Our target is a four-helix bundle protein from Bacteroidota, possibly just one domain of it: MENTGNRIVDISFEFALNVIKFTEMLEDQRIYRLADQLWRSGTSIGANIEEAQCAETRLDFIHKLKIAAKECEETSYWLKICRRHERYPFDESLWQQNEEIKRILSAIIGTSRRRLNNRNRKQ

And here is the nanobody we start from: AVQLQASGGGFVQPGGSLRLSCAASGFTVRVYDMGWFRQAPGKEREFVSAISGDRGSTYYADSVKGRFTISRDNSKNTVYLQMNSLRAEDTATYYCARENLLVDLGPERPGAYDVWGQGTQVTVSS

Here is the predicted structure of the unmutated complex.
Amino acid sequence: MENTGNRIVDISFEFALNVIKFTEMLEDQRIYRLADQLWRSGTSIGANIEEAQCAETRLDFIHKLKIAAKECEETSYWLKICRRHERYPFDESLWQQNEEIKRILSAIIGTSRRRLNNRNRKQ
Amino acid sequence: AVQLQASGGGFVQPGGSLRLSCAASGFTVRVYDMGWFRQAPGKEREFVSAISGDRGSTYYADSVKGRFTISRDNSKNTVYLQMNSLRAEDTATYYCARENLLVDLGPERPGAYDVWGQGTQVTVSS
Repeated sequence: MENTGNRIVDISFEFALNVIKFTEMLEDQRIYRLADQLWRSGTSIGANIEEAQCAETRLDFIHKLKIAAKECEETSYWLKICRRHERYPFDESLWQQNEEIKRILSAIIGTSRRRLNNRNRKQ
Repeated sequence: AVQLQASGGGFVQPGGSLRLSCAASGFTVRVYDMGWFRQAPGKEREFVSAISGDRGSTYYADSVKGRFTISRDNSKNTVYLQMNSLRAEDTATYYCARENLLVDLGPERPGAYDVWGQGTQVTVSS
């Protein structure tokens, strides 16, 4: 039985696998440059989230998650290109998964920053 | 995997002492607020104590102030609850918990936590 208590780790890993699958489809259609960029940014999200689990301080944790969030923004950019290009396939599920990850990262970063700034909420 | 393992419970006479341990794996305790809760049969889970991440500010339920002390050993990735002057009403299963970063609730609320240990039984009886 999987016990993670860490939803963002799980969904970002699944997202990475889905990105790999989609980029293989792009390569089958000879869309190599986009596939390369999307593969890198899309799999980097989960990699940075994993690194965050080993953070030694709350500041380091926030830093690692911010890197993951920047990779989500880059991934959005490549996916937008897929959506707007006449000949490229677009995967709505990947778009939605990336958006969900962005929202969850924003919430975690926000709460973590608040804890860092307001540590003595009750004295 | 992310896990918390509480231990150190047992039987003790009124006025006695116990130290509970909460060993964490899969995450660094210093990054999170960590809490202790307890539940007696037929009662709701109640807040006992919490320690904040990084600086280690401590919080206590009124019923345990002056008797219980929460602490953290970052090198062992473990949180402790030192329980002194134990009373019959302290009898309960004690649970440790890790902060849920997706919600912004006070440390005394069970909903503020999303990873829970199995619990360790503390019984205070003559």

We number residues sequentially along each chain, without an antibody scheme. The site combines a hydrophobic patch on the target's helices, F61 and I108, with the arginines R58, R114 and R115. A loop at A55 to T57 and a basic C-terminal tail flank it.

At the start, the binder's CDR1 meets that loop through T28 and V31. From CDR3, L101 and L102 cover the hydrophobic patch, and L105 and P107 reach target R121 in the tail. The binder's D33, E99 and D104 form salt bridges with the helical arginines.

Every structure and outcome here is computed, not measured. Each mutant is built on the best design so far, which we call the baseline, and is compared with it.

## Mutant 1: D54Y+L105F

We begin with D54 in CDR2, which rests against target R58 and hydrogen-bonds to its backbone, and L105 in CDR3, whose backbone bonds to target R121. The affinity prediction for D54Y+L105F is a decline from the baseline.

The tyrosine lies against target L116 instead, the phenylalanine only grazes target R115, and binder D33 loses its salt bridge to that arginine. The rings seem a poor trade for polar contacts, though we cannot separate their effects.

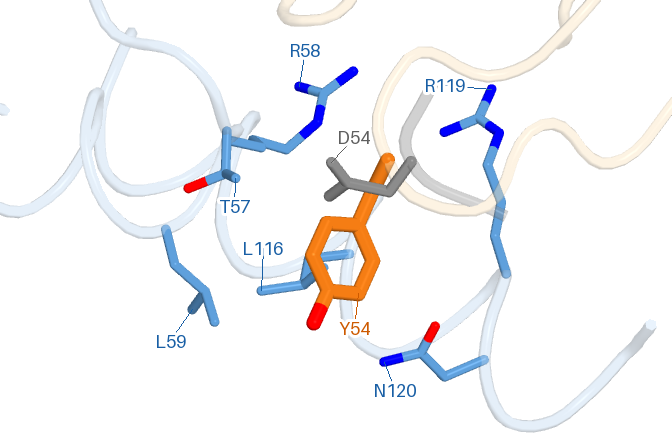
D54Y near target R58 and L116, with the old side chain in gray, the new one in orange and target residues in blue. Each close-up shows one of several predicted models, with close polar atoms joined by dashes; only those that persist from model to model count as bonds in the text.

## Mutant 2: R30N+E108S

R30 in CDR1 just brushes target E56 and T57, while E108 in CDR3 has no lasting contact. With R30N+E108S, the binder is expected to bind more tightly.

N30 hydrogen-bonds to the backbone of target E56, and S108 settles against target Q123. Shorter polar side chains may fit these edges of the site more easily. Either substitution could be responsible, and we carry both forward.

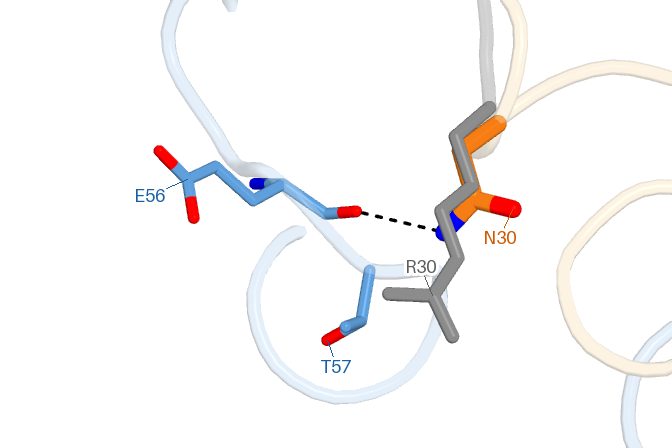
R30N beside target E56 and T57.

## Mutant 3: V31Y

Now consider V31 in CDR1, nestled against target A55, T57 and F61, with its backbone bonded to target R58. As far as binding goes, V31Y is predicted to be strongly detrimental.

The mutant cannot be placed reliably on the target, so we have no new contacts to read. Tyrosine is probably too large for the space that valine fills.

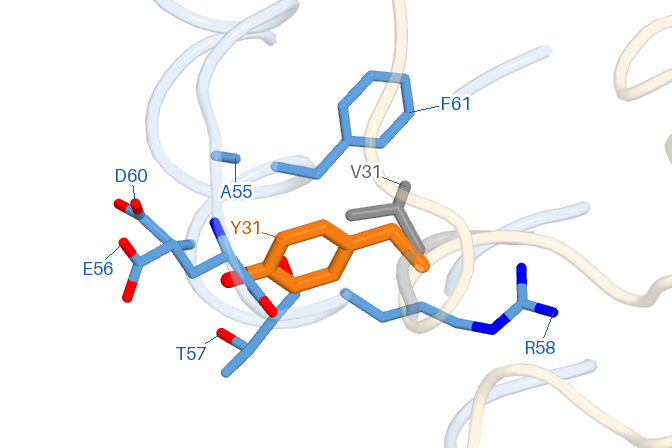
V31Y laid onto the earlier design's pose, among target A55, T57, R58 and F61.

## Mutant 4: E99W

E99 in CDR3 forms salt bridges with target R58 and R115 and lies against the latter. The computed affinity of E99W comes out far behind the baseline.

Again, no dependable binding geometry emerges. The likely trouble is that a bulky, neutral indole cannot balance the charge of neighboring arginines as a carboxylate does.

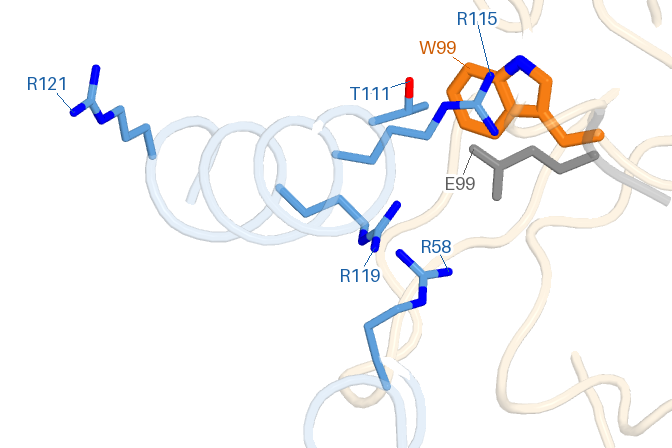
E99W with target R58, R115 and R121.

## Mutant 5: N30D+Y59N

N30 bonds to the backbone of target E56, and Y59 in CDR2 leans on target Q123. For N30D+Y59N, the affinity forecast is a steep decline from the baseline.

D30 hardly reaches target E56, and N59 has no stable partner. Aspartate cannot donate the hydrogen bond that asparagine can, and the target's glutamate may repel it. But losing the tyrosine ring could matter just as much.

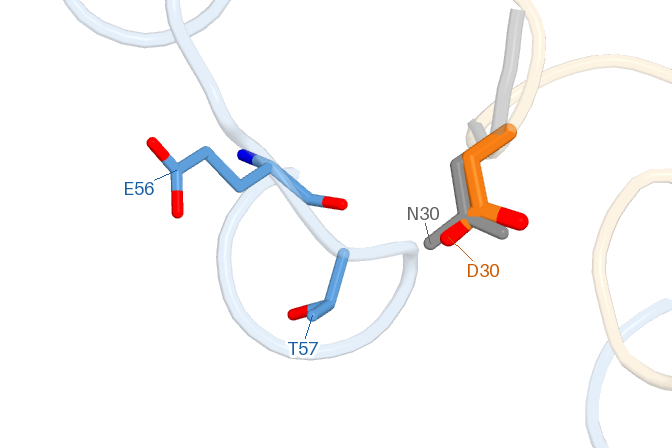
N30D next to target E56 and T57.

## Mutant 6: Y32F

Y32 in CDR1 makes only glancing contact with target Q53, R58 and F61. With Y32F, the binder is expected to bind about as tightly as before.

F32 still skims target R58 and F61, which suggests that the hydroxyl contributes little. Binder D54 gains a salt bridge to target R58, and binder L101 meets target T111, without evident benefit. We keep the tyrosine.

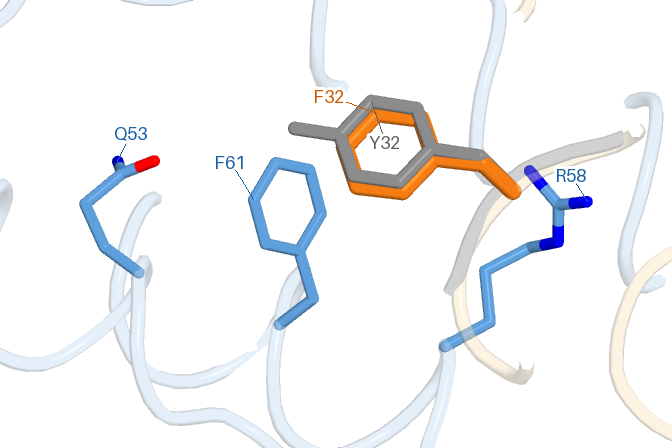
Y32F alongside target Q53, R58 and F61.

## Mutant 7: T28M+V31M

Staying in CDR1, T28 hydrogen-bonds to the backbone of target A55, and V31 sits against target A55, T57 and F61. For binding, T28M+V31M is modelled as highly detrimental.

There is no trustworthy pose to inspect. Methionine lacks threonine's hydroxyl and is longer than valine, so a lost hydrogen bond and crowding are both plausible.

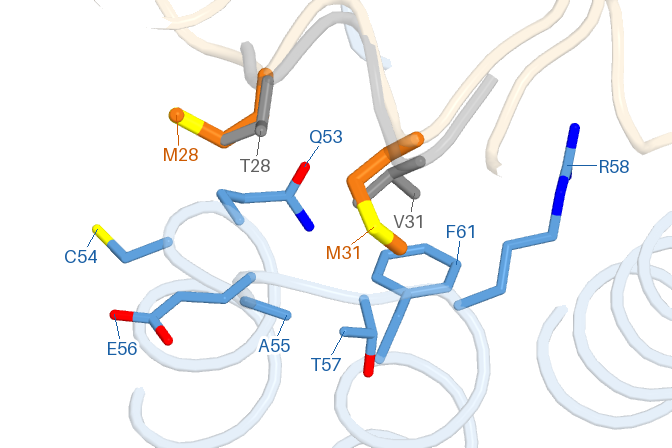
T28M+V31M around target A55, T57 and F61.

## Mutant 8: T28N+S57T

Here T28, with its bond to target A55, changes together with the binder's S57, a CDR2 residue that grazes target N118. The predicted affinity of T28N+S57T comes out ahead of the baseline.

N28 keeps the bond to the target backbone, the binder's new T57 lightly touches target R119, and binder D54 gains a salt bridge to target R58. That bridge also appears with Y32F to no advantage, so the contacts don't clearly explain the gain. Both substitutions join the baseline.

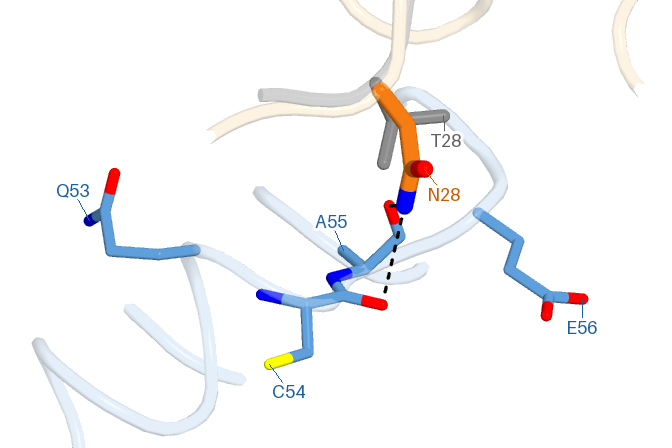
T28N near target Q53, A55 and E56.

## Mutant 9: G106L

Over in CDR3, G106 makes faint contact with target R121 and K122. The affinity prediction for G106L is a decline from the baseline.

The leucine finds no steady partner, and the binder's Y59, Y60 and P107 all lose contacts with target Q123. Perhaps glycine permits a loop shape that keeps the target's tail within reach.

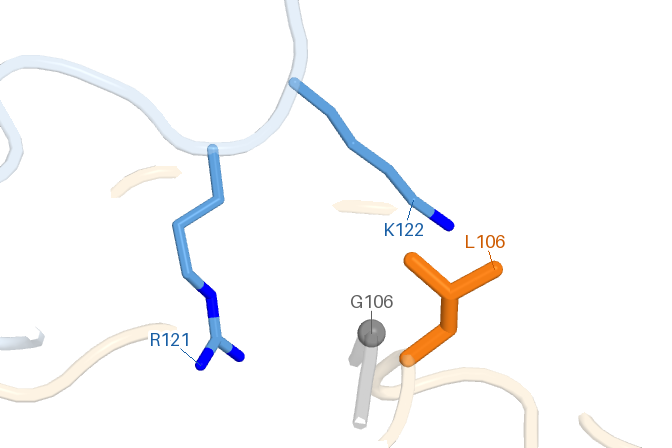
G106L by target R121 and K122.

## Mutant 10: P107Y

Next door, P107 rests on target R121 and Q123. With P107Y, the binder is expected to bind far more tightly.

Y107 lies along target R121, K122 and Q123 and forms a main-chain hydrogen bond with K122. Binder S108 likewise pairs backbones with target Q123, and binder E99 adds a salt bridge to target R121, although the binder's Y59 and Y60 let go of target Q123.

Why might this help? Proline has no backbone NH and restricts the chain. Replacing it probably lets CDR3 run alongside the tail like a short strand, while the ring offers a broad surface to the tail's long side chains. This becomes our baseline.

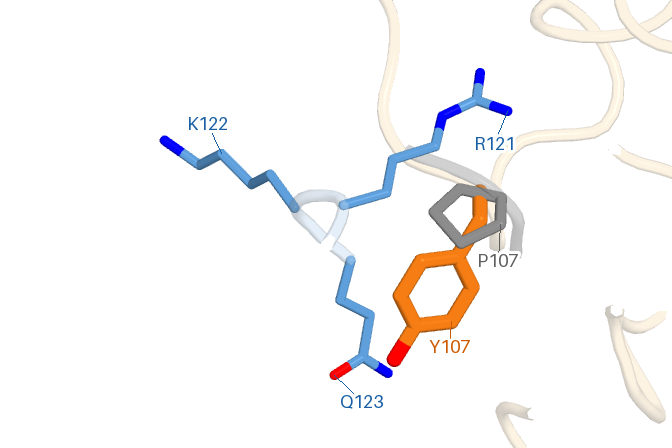
P107Y with target R121, K122 and Q123.

## Mutant 11: R55E+S108Y

R55 in CDR2 bonds to the backbone of target L116 and lies against target R119, despite their like charges. S108 hydrogen-bonds to the backbone of target Q123. As far as binding goes, R55E+S108Y is predicted to be very detrimental.

E55 merely brushes target N118, Y108 scarcely meets target Q123, and the binder's Y59 and L105 lose their bonds to target R121. Any relief from charge repulsion seems outweighed by the lost contacts, though we cannot blame either substitution alone.

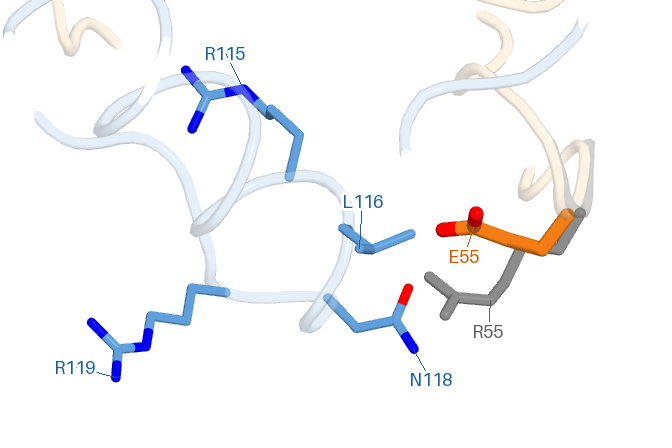
R55E near target L116, N118 and R119.

## Mutant 12: N28K+G106N

In the current baseline, N28 only skims target A55 and E56, and G106 does the same along target R121 to Q123. The modelled affinity of N28K+G106N falls far behind the baseline.

K28 remains peripheral, and N106 gains a main-chain bond with target K122. Meanwhile, the binder's V31, Y59 and E99 lose contacts with target E56, R121 and R115, respectively. An added positive charge facing a basic target could hurt, as could the loss of glycine's flexibility.

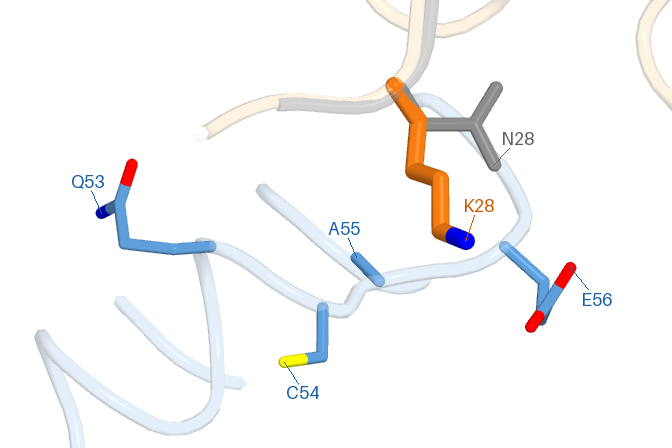
N28K beside target Q53, A55 and E56.

## Mutant 13: S108D+A112S

Within CDR3, S108 holds the backbone of target Q123, while A112 just reaches target R121. The forecast for S108D+A112S is a large drop in affinity from the baseline.

D108 loses those hydrogen bonds, and the binder's S112 has no consistent contact. Binder Y107 also loses its bond to target K122 and its packing against target Q123. Aspartate may be unwelcome near the carboxylate that ends the target chain, but it isn't tested alone.

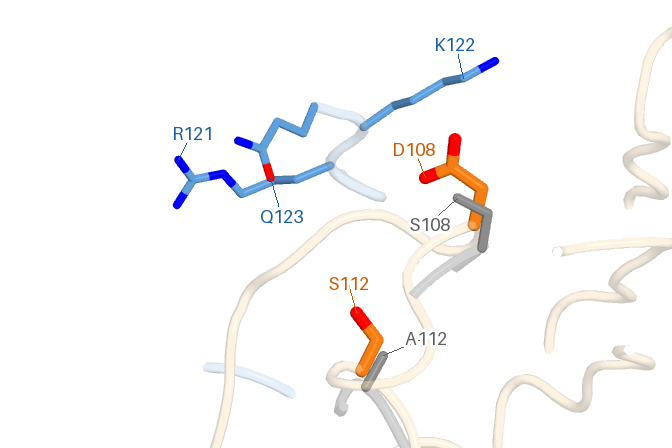
S108D+A112S with target R121, K122 and Q123.

## Mutant 14: R55Q+E99Q

R55 engages target L116 and R119, and E99 now bridges target R58, R115 and R121. With R55Q+E99Q, the binder is expected to bind much less tightly.

Q55 has only slight contact with target R119, and Q99 is left with a hydrogen bond to target R58. The whole pose shifts, bringing binder D54 to target T57 and L59. Glutamine is about the size of glutamate, so alongside E99W this suggests that charge matters at position 99, though R55Q may contribute.

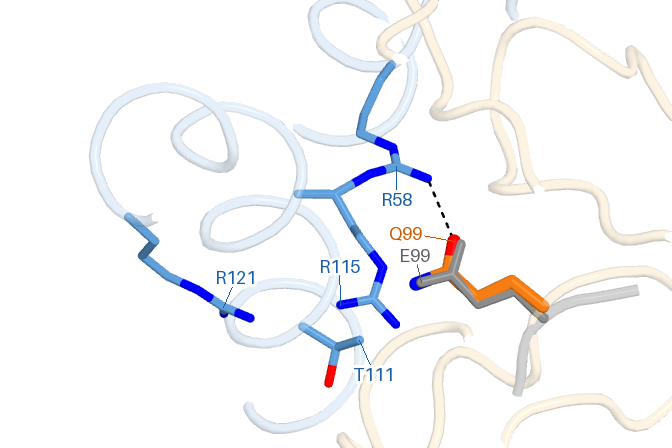
E99Q among target R58, R115 and R121.

## Mutant 15: G106D+S108G

We return to G106, loosely beside the target's tail, and S108, bonded to target Q123. For binding, G106D+S108G is computed to be strongly detrimental.

D106 pairs backbones with target K122 and rests on target Q123, but G108 disengages and binder Y107 loses its hold on target K122. Apparently the new contacts cannot replace those made through positions 107 and 108.

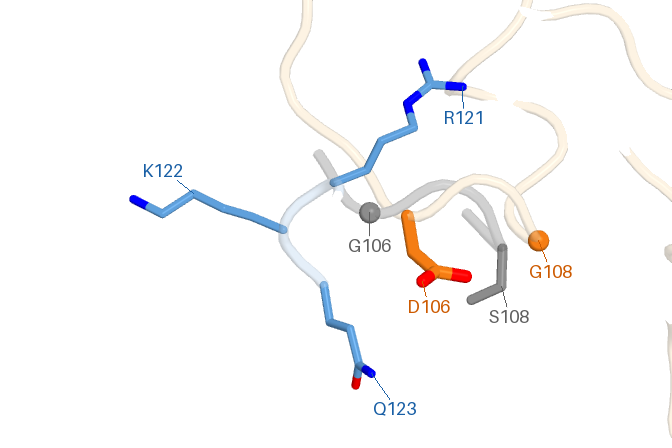
G106D+S108G next to target R121, K122 and Q123.

## Mutant 16: G106N+Y107P

This mutant replaces the lightly engaged G106 and restores proline in place of Y107, which spans target R121 to Q123. The predicted affinity of G106N+Y107P comes out far behind the baseline.

N106 only grazes the tail, P107 contacts just target R121, and binder S108 loses its main-chain pairing with target Q123. This largely mirrors P107Y, so proline is the likely cause, possibly compounded by G106N.

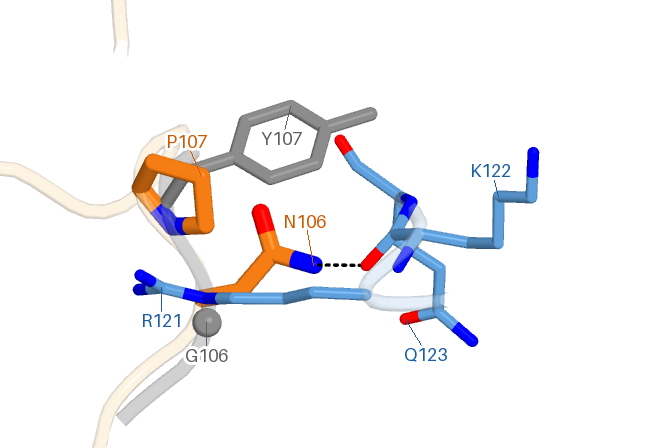
G106N+Y107P along target R121, K122 and Q123.

## Mutant 17: V31Y

Here V31Y is tried on the current baseline, where the valine touches target E56, T57 and F61 and bonds through its backbone to target R58. The affinity prediction is a sharp decline from the baseline.

This time we can see a pose. Y31 contacts target A55, T57, R58 and F61 and adds a bond to the backbone of target Q53, while binder D54 loses its bond to the backbone of target R58. These contacts alone don't explain so large a drop; accommodating the ring may strain the fit.

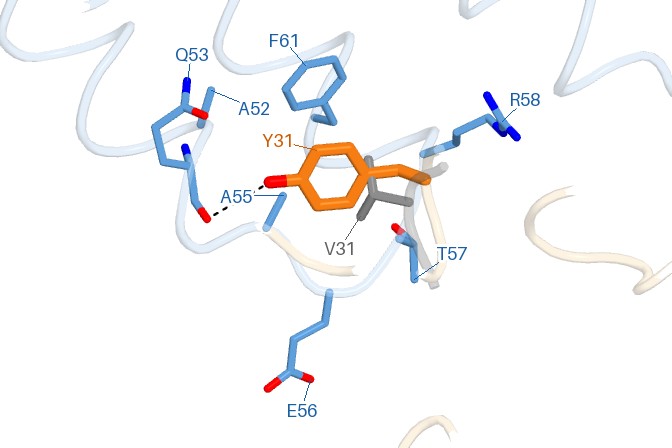
V31Y surrounded by target Q53, A55, T57, R58 and F61.

## What this target wants

The best design carries T28N+R30N+S57T+P107Y+E108S and is predicted to bind far more tightly than the start. Its sequence is: AVQLQASGGGFVQPGGSLRLSCAASGFNVNVYDMGWFRQAPGKEREFVSAISGDRGTTYYADSVKGRFTISRDNSKNTVYLQMNSLRAEDTATYYCARENLLVDLGYSRPGAYDVWGQGTQVTVSS

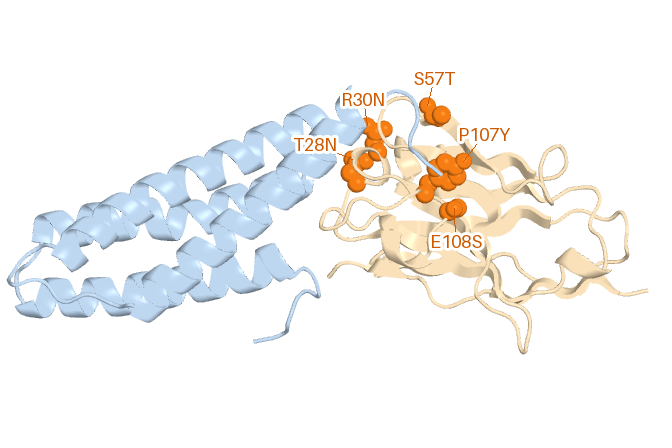
The whole final complex, with the target in pale blue, the binder in pale orange and side chains that differ from the start as orange spheres.

So what do the predictions favor? At the center, they favor acidic binder residues, D33, E99 and D104, facing the target's arginines, with the binder's L101 and L102 covering the hydrophobic patch. Of these, only E99 is probed by substitution.

In CDR1, they favor a compact valine at 31 and, less certainly, a hydrogen-bond donor such as asparagine at 30. In CDR2, D54, R55 and Y59 combine packing with bonds to the target's backbone, though none is changed alone. The clearest gain comes from tyrosine at binder position 107, which aligns with the target's tail between a flexible G106 and a small, hydrogen-bonding S108.

The predictions advise against bulk at binder position 31, loss of the negative charge at 99, proline at 107, and substitutions on either side of that tyrosine that loosen the binder's hold on the tail.